# Shaping a nanobody loop against ribosomal protein eS4

How can a binder cover a greasy patch that is hemmed in by charges of both signs? That is the problem at this site on small ribosomal subunit protein eS4 from the TACK group of archaea, where leucine and valine side chains lie among lysines, glutamates and an aspartate.

The target sequence, which may be one domain of the protein: MGSMGSSRHMKRSAAPSFWKIPRKLGQFVVKPSPGPHPISESYSLAILLRDVLKVVKNMREARYVINSGKILVDGVVRMDKKFPVGLMDVIHIPSMNKFYRMLPSKKAMLFPKEIDSESAKLKLCKVKSKNKVKSNKFSYGLHDGRTILSKEDLGLNVGDSVLITIPEGKLVDKVKLEKGSLVLFLKGKHIGKIGTVNDLVKGTFSTEKSAEVYVEGETVRVPLRVLLVVGKDKPLLPVEVGE

The starting nanobody (VHH): QVQLVESGGGLVQPGGSLRLSCAASGSIFSTYDMGWYRQAPGKQRELVAHIFSGGSTDYADSVKGRFTISRDNAKNTVYLQMNSLKPEDTAVYYCNEDITVTYRGRRYIFGLNDSWGQGTQVTVSS

In silico complex, binder last:
């Protein structure tokens, strides 16, 4: 007599450590559904509401609020308690008139920072892929699973960033990864901090591309995958949690 | 989801007038922001005029004072009255539902639908 399917839940020990789930909860936690964010880099929507935002008392309330269409992610109502919420996603709770952006910080790899309603209409995304498709169009894949199609080459490469409207995905601005760019650390010692790119280091067949970044009074060399380009003179959006 | 059909284009002499119409299908037209766009041969499509659901309007500098956007919510229709037409107004004109964002103190207006209609041709020539 199985009480739950293994595909809907996972053991607590398999949950990503950044969830910071209290040990007093049972052995199992709600597993994020497959989606645009990897499980290791996302919360399930229900866990986010109950355990991270703490805007509901228990999982029953979390499921009720979600199933009632009371929660938006990137401007879209999501009724899946397992919906994966990841980097730069915007959570909107209309009944509370609250907006949160999921940002890296020392407190948590994905920390829900409260933002204003104007910022909540925009999202900064990392370009993960660039392909030429049918009819000589360009397809740009973003870190959150979105795609931008363009008839013209936008001059973007993997590792660059775009500012888009949400939910619509219209391109508002872009910023390239280059010397002098401001970058946000997504992981590691300097997580949540902004640094300035001093140099880009070519990858090899066996080593990934990296950047030399000045941050917090020191220069470090890190892979491009742990960086998000956020601006040139100043960030395109507020991206620091602070505290 | 919203279907839009442009009409009212034609051949007109410089200084002349035309009125374009954009018929929309949809149950809550009155809540939409709407825009007129144009694309001349060899050029990128550009916003010409925008009307918010509340009735306020914005215009491209090149058409201010000559063009007027309006809406009739009872008929689900947006109009573009074009007066004092110039040869440089020659283009295919399109309508779209718009979205608006404010970024760094500036307003940005985008056509919502990526699948543009056939449009309506406006030709201004002597």
């Amino acid at each position: 007599m199985g009480s739950m399917g293994s595909s809907r839940h996972m053991k607590r020990s398999a949950a990503p450590s950044f969830w910071k789930i209290p040990r007093k909860l049972g052995q199992f936690v709600v597993k994020p559904s497959p989606g645009p964010h990897p499980i290791s880099e996302s919360y399930s929507l229900a866990i986010l509401l109950r355990d991270v935002l703490k805007v509901v008392k228990n999982m029953r309330e979390a499921r009720y609020v979600i199933n009632s269409g009371k929660i938006l992610v990137d401007g879209v109502v999501r009724m899946d308690k397992k919906f994966p919420v990841g980097l730069m996603d915007v959570i909107h709770i209309p009944s509370m008139n609250k907006f949160y952006r999921m940002l890296p910080s020392k407190k948590a790899m994905l920390f829900p920072k409260e933002i204003d309603s104007e910022s909540a209409k925009l999202k900064l995304c990392k370009v993960k892929s660039k392909n030429k498709v049918k009819s000589n169009k360009f397809s740009y894949g973003l870190h959150d699973g979105r795609t931008i199609l363009s008839k013209e080459d936008l001059g973007l490469n993997v590792g660059d960033s775009v500012l888009i409207t949400i939910p619509e995905g219209k391109l508002v601005d872009k910023v390239k990864l280059e010397k002098g760019s401001l970058v946000l650390f997504l992981k590691g010692k300097h997580i949540g901090k902004i640094g300035t790119v001093n140099d880009l280091v070519k990858g090899t067949f066996s080593t990934e591309k990296s950047a030399e970044v000045y941050v917090e009074g020191e220069t470090v060399r890190v892979p491009l995958r742990v960086l998000l380009v956020v601006g040139k003179d100043k960030p395109l959006l507020p991206v620091e949690v602070g505290e | 989801q919203v279907q839009l059909v442009e009409s009212g284009g034609g051949l007109v002499q410089p200084g002349g007038s035309l009125r374009l119409s954009c018929a929309a299908s949809g149950s809550i037209f009155s809540t939409y922001d709407m825009g007129w766009y144009r694309q001349a041969p060899g050029k990128q499509r550009e916003l010409v005029a925008h009307i918010f659901s509340g009735g306020s309007t914005d215009y491209a500098d090149s058409v201010k004072g000559r063009f007027t956007i309006s809406r009739d919510n009872a008929k689900n229709t947006v109009y573009l009255q074009m007066n004092s037409l110039k040869p440089e107004d020659t283009a295919v004109y399109y309508c779209n539902e718009d979205i608006t964002v404010t970024y760094r103190g500036r307003r940005y207006i985008f056509g919502l639908n990526d699948s543009w209609g056939q449009g309506t041709q406006v030709t201004v020539s002597s």

Residues are numbered sequentially along each chain, not by an antibody scheme. All structures and mutation effects here come from computation, and none from experiment.

The starting binder works mainly through its CDR3 loop. Its Y103 lies among target L122, L163, V172 and L236 and hydrogen bonds to target D173. Binder R104 sits near target K234, while binder F110, G111, L112 and D114 gather around target K170. Each candidate is built from, and compared with, the parent sequence, meaning the best design so far.

## Y103F

What happens when binder Y103 keeps its ring but loses its hydroxyl?

Result: The candidate is predicted to bind more weakly, and Y103 stays. Phenylalanine could in principle cover the same nonpolar surface, but it cannot make the hydrogen bond to target D173. That loss is a plausible cause, although the mutant cannot be placed reliably enough to check.

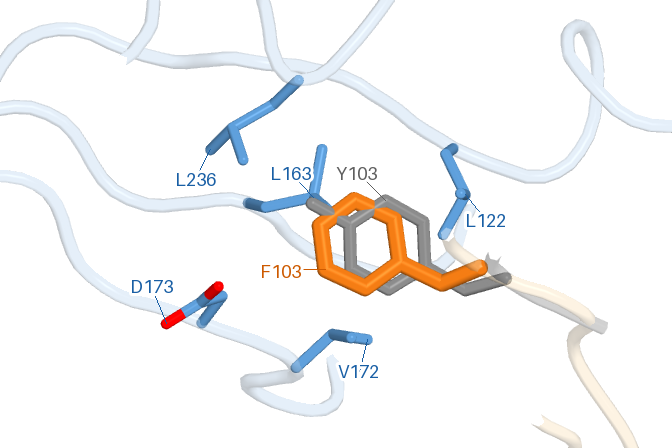
Y103F, with the old side chain in gray, the new one in orange and target L122, L163, V172, D173 and L236 in blue. Dashes in these pictures mark polar contacts in a single prediction; the discussion ignores those that don't recur across predictions.

## G111N

How does the loop respond to asparagine in place of binder G111?

Result: The modelled interaction gets stronger, and G111N enters the parent sequence. Both residues hydrogen bond to target K170 through their backbone. The binder shifts, losing the hydrogen bonds from its Q44 to target E152 and from its R104 to the target P235 backbone, as well as the contact of its V101 with target T165. These contacts do not explain the gain; perhaps replacing a flexible glycine steadies the loop.

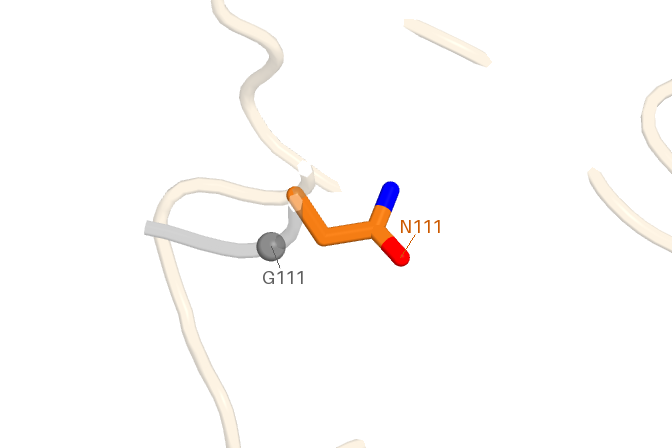
G111N, with no target residue near enough to be drawn.

## T31K/R104Q

What follows from adding a positive charge in CDR1 while removing one in CDR3?

Result: This pair is expected to reduce affinity greatly and is dropped. In the parent sequence, T31 has no lasting contact with the target, and R104 lies near the like charge of target K234. The mutant's placement is uncertain, so neither its contacts nor each mutation's share of the loss can be read.

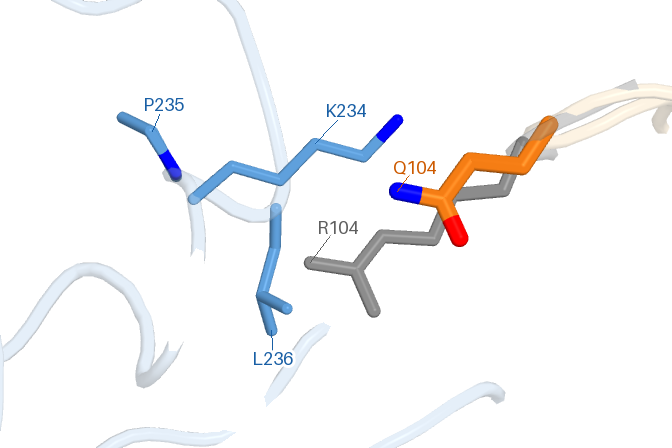
R104Q laid onto the earlier design's pose, with target K234, P235 and L236.

## R104W

Does a large aromatic side chain suit binder position 104?

Result: R104W is predicted to be harmful and is not kept. Tryptophan removes the charge repulsion and rests against target K234 and L236. However, the binder moves, and its I99 loses contact with target K170. Making room for the bulky ring may cost more than the local packing returns.

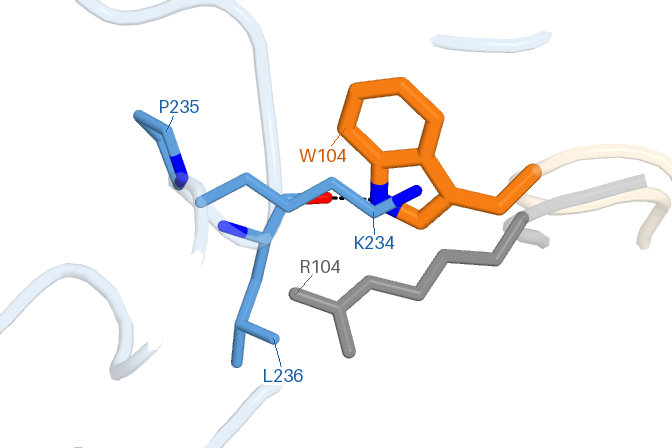
R104W beside target K234, P235 and L236.

## T102D

What does a negative charge do at CDR3 position 102?

Result: The modelled interaction gets weaker, so T102 stays. Threonine only grazes target E118 and L122, whereas aspartate brings a like charge close to that glutamate. The binder shifts, and its Y103 comes away from target L236. Repulsion is a likely cause, suggesting that even a marginal position can disturb its neighbors.

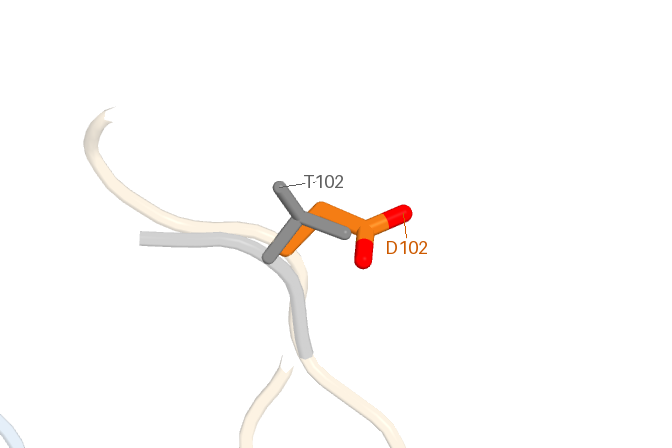
T102D, with the old binder laid onto the new pose and no target residue close enough to draw.

## V101S/Y103G

How does CDR3 fare with smaller residues at both 101 and 103?

Result: Predicted binding is far worse, and the parent sequence stands. Binder V101 had leaned on target K121 and L122, next to the patch covered by binder Y103. Serine is small and polar, and glycine has no side chain, so much nonpolar contact is probably lost. No dependable model of the new complex confirms this.

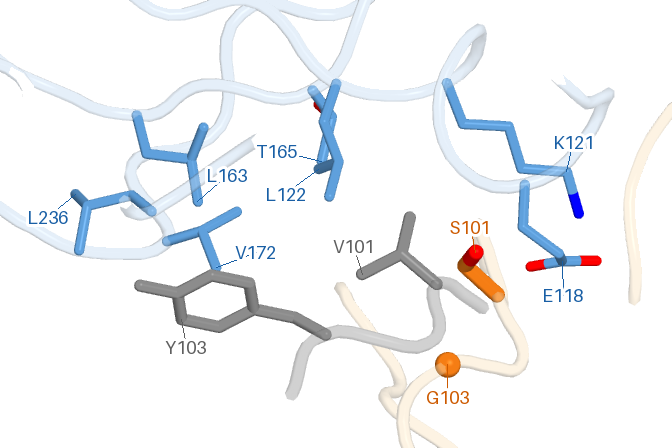
V101S/Y103G laid onto the earlier design's pose, with target E118, K121, L122, L163, T165, V172 and L236.

## Y103G/L112T

What if glycine at binder position 103 comes with threonine at 112?

Result: The candidate is predicted to bind much more weakly and is discarded. In the parent sequence, L112 touches target E168 and bonds through its backbone to target K170. The new contacts cannot be assigned with confidence. Both Y103G candidates suffer large losses, which points to the missing tyrosine, although neither tests that mutation alone.

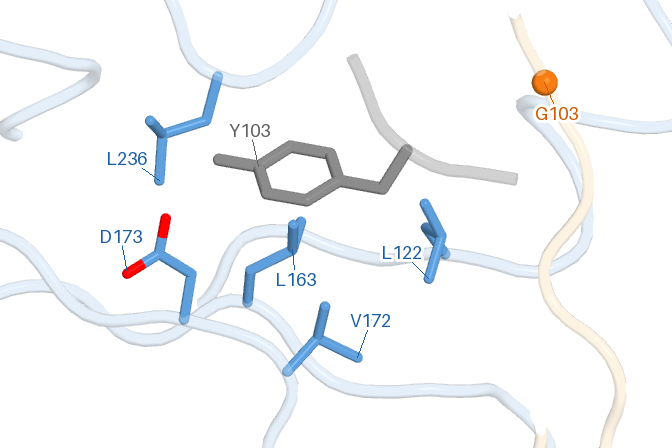
Y103G laid onto the earlier design's pose, with target L122, L163, V172, D173 and L236.

## V101T/R104W

How does tryptophan at binder position 104 combine with threonine at 101?

Result: Together they are predicted to be very harmful, and neither is kept. Threonine resembles valine in shape but carries a hydroxyl where the binder had met target K121 and L122 with a nonpolar group. The loss exceeds that of R104W alone, suggesting that position 101 prefers to be nonpolar, though the mutant has no trustworthy placement.

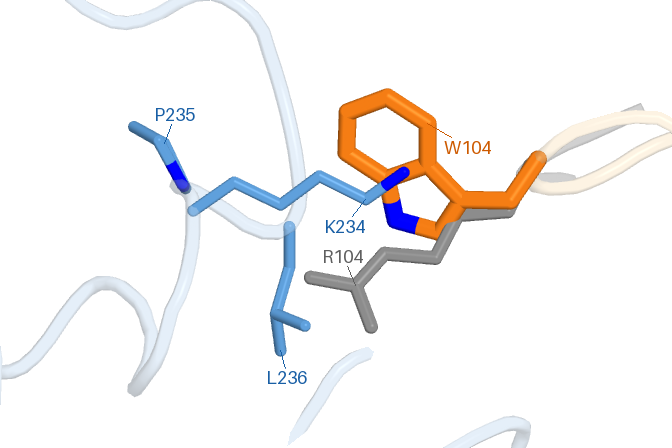
R104W with target K234, P235 and L236.

## N111E

What does glutamate do at binder position 111, near target K170?

Result: N111E is expected to reduce affinity, so asparagine remains. Opposite charges might seem a natural match, but N111 bonds to the target lysine through its backbone, and a side chain here need not point toward it. The mutant's position is too uncertain for contacts to explain the loss.

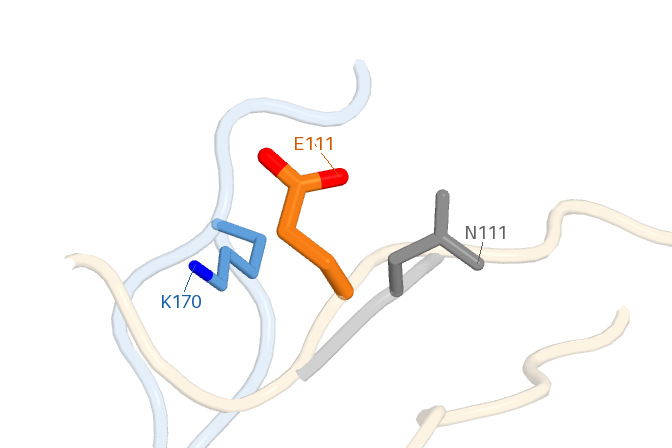
N111E next to target K170.

## Y32R/D114T

What comes of adding an arginine in CDR1 and removing an aspartate from CDR3?

Result: This candidate is predicted to bind worse and is set aside. Binder Y32 only brushes target E168, while R32 forms a salt bridge with it. Meanwhile, binder D114's salt bridge to target K170 dwindles to a faint contact from T114, and the binder shifts. The original bridge may be worth more than the new one, but the mutations are not tested separately.

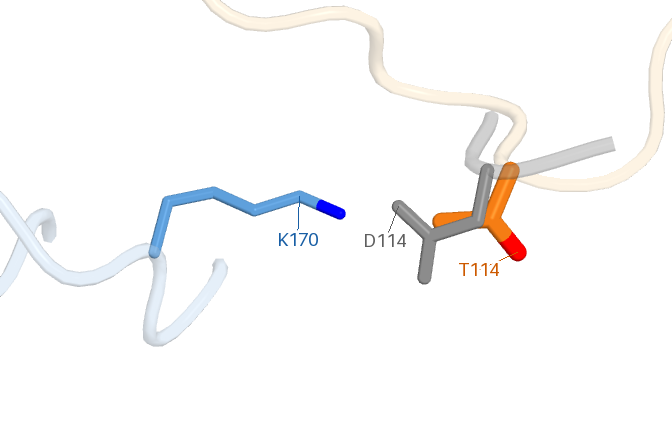
D114T next to target K170.

## S56R/R104N

How does the binder respond to arginine in CDR2 and a short amide at 104?

Result: The modelled interaction weakens, leaving the parent sequence unchanged. Binder position 56 makes no consistent target contact before or after. N104 removes the repulsion with target K234 but scarcely reaches it, and as the binder moves, its L112 leaves target E168. Removing the charge may achieve little unless useful contacts replace it.

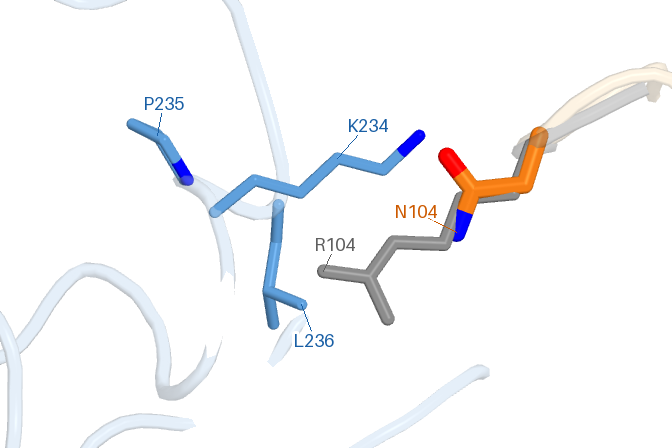
R104N with target K234, P235 and L236.

## Y103V/F110Q

What happens when two CDR3 aromatic residues become valine and glutamine?

Result: Weaker binding is predicted, and the pair is not adopted. Binder V103 touches target E118, L122 and L237, giving up tyrosine's contacts with target L163, V172, D173 and L236. Binder Q110 keeps contact with target V172 and hydrogen bonds to the target L171 backbone, but loses target T165 and K170.

In the shifted complex, binder Q44 meets target E152 and binder R104 engages target P235 and L237, while binder L112 leaves target E168. The gains apparently do not make up for the losses.

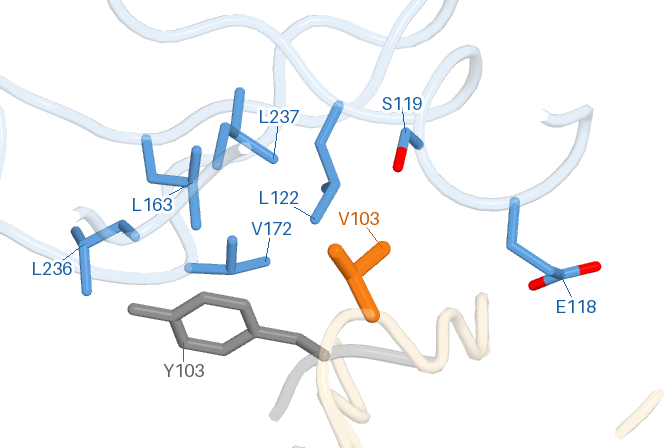
Y103V among target E118, S119, L122, L163, V172, L236 and L237.

## R104Q/F110V

How does glutamine at binder position 104 fare alongside valine at 110?

Result: The candidate is predicted to bind more tightly and becomes the parent sequence. In place of a repelling charge, Q104 offers an amide that hydrogen bonds to the backbone of target K234 and P235, and it lies against target K234 and L236. Its extra methylene may provide the reach that asparagine lacks.

Binder V110 retains contact with target K170 but not T165 or V172. As the binder shifts, its L112 settles against that lysine and its I99 moves off. Q104's bonds are an appealing explanation, yet T31K/R104Q fares very poorly, so the credit belongs to the pair.

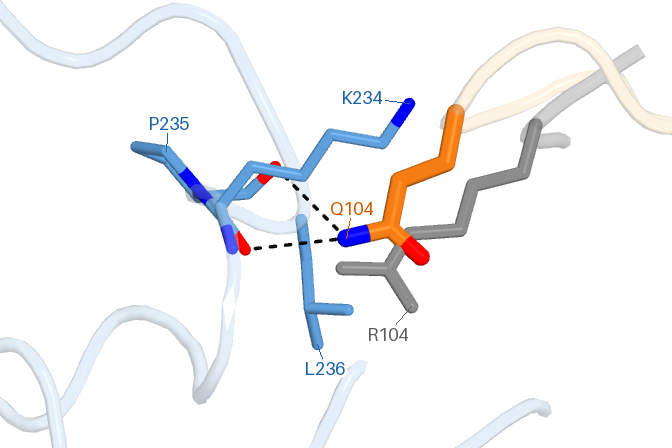
R104Q beside target K234, P235 and L236.

## T102I/Q104P

What is the effect of flanking binder Y103 with isoleucine and proline?

Result: A large drop in affinity is expected, and both mutations are rejected. Binder I102 stays marginal, just skimming target E118. P104 has no amide side chain and loses the hydrogen bonds to the target backbone. The binder shifts, and Y103 trades target L163, V172 and its D173 hydrogen bond for target S119, L237 and P238. Proline's rigid backbone may be redirecting the tyrosine, though I102 could contribute.

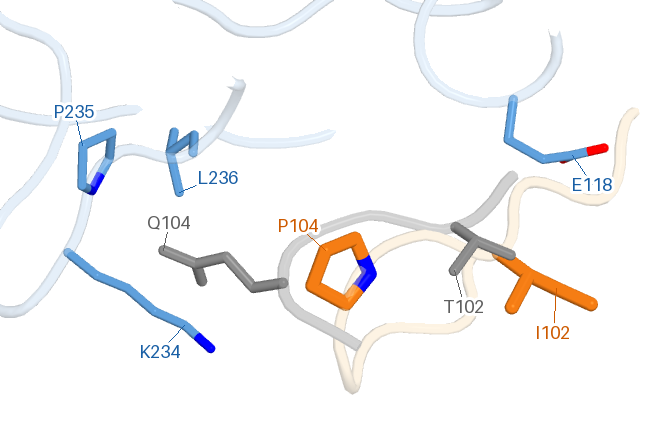
T102I/Q104P with target E118, K234, P235 and L236.

## Y108R/L112V

What do arginine at 108 and a shorter side chain at 112 do for CDR3?

Result: The pair is predicted to be helpful and is carried forward. Y108 has no stable target contact in the parent sequence, whereas R108 lies against target V172 and hydrogen bonds to its backbone, a role suited to a long, flexible donor. Binder V112 gives up leucine's packing against target E168 and K170 but keeps the backbone hydrogen bond to that lysine. The arginine contacts may drive the gain, but no candidate isolates them.

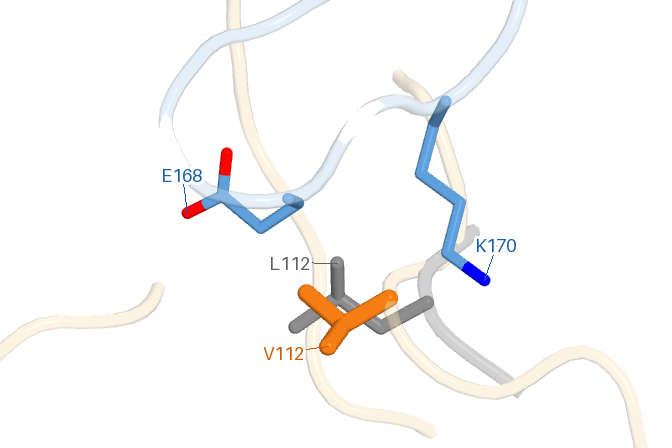
L112V near target E168 and K170.

## R104Q/Y108R/F110V/G111N/L112V

The best design overall carries these five CDR3 mutations. It is predicted to bind far better than the starting nanobody, with moderate confidence in the modelled interface.

Its sequence: QVQLVESGGGLVQPGGSLRLSCAASGSIFSTYDMGWYRQAPGKQRELVAHIFSGGSTDYADSVKGRFTISRDNAKNTVYLQMNSLKPEDTAVYYCNEDITVTYQGRRRIVNVNDSWGQGTQVTVSS

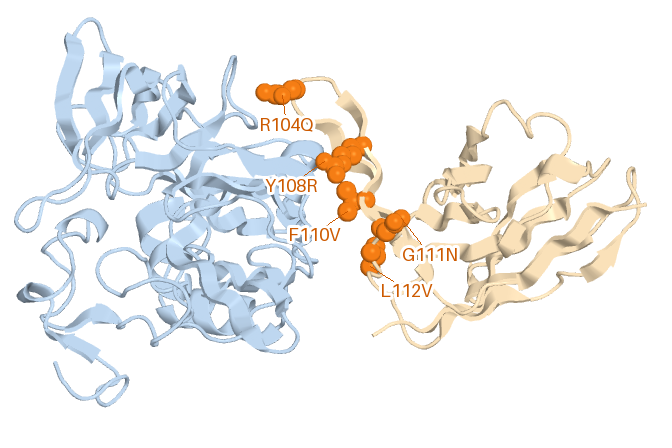
The whole final complex, with the target in pale blue, the binder in pale orange and side chains that differ from the start as orange spheres.

## What this target wants from a binder

The predictions favor tyrosine at binder position 103, with its ring against target L122, L163, V172 and L236 and its hydroxyl available to target D173. Every candidate that replaces it fares worse. Nearby, a nonpolar valine appears to suit binder position 101.

Around this core, the models favor long side chains that hydrogen bond to the target backbone: glutamine at 104, introduced with valine at 110, and arginine at 108, introduced with valine at 112. Target K170 is held by binder V110, the V112 backbone and a salt bridge from D114. At binder position 111, asparagine is preferred to glycine or glutamate.

The predictions argue against aspartate at 102 near target E118 and against tryptophan at 104. On the less direct evidence of paired mutations, they also discourage proline or asparagine at 104, polar residues at 101 and giving up the D114 salt bridge.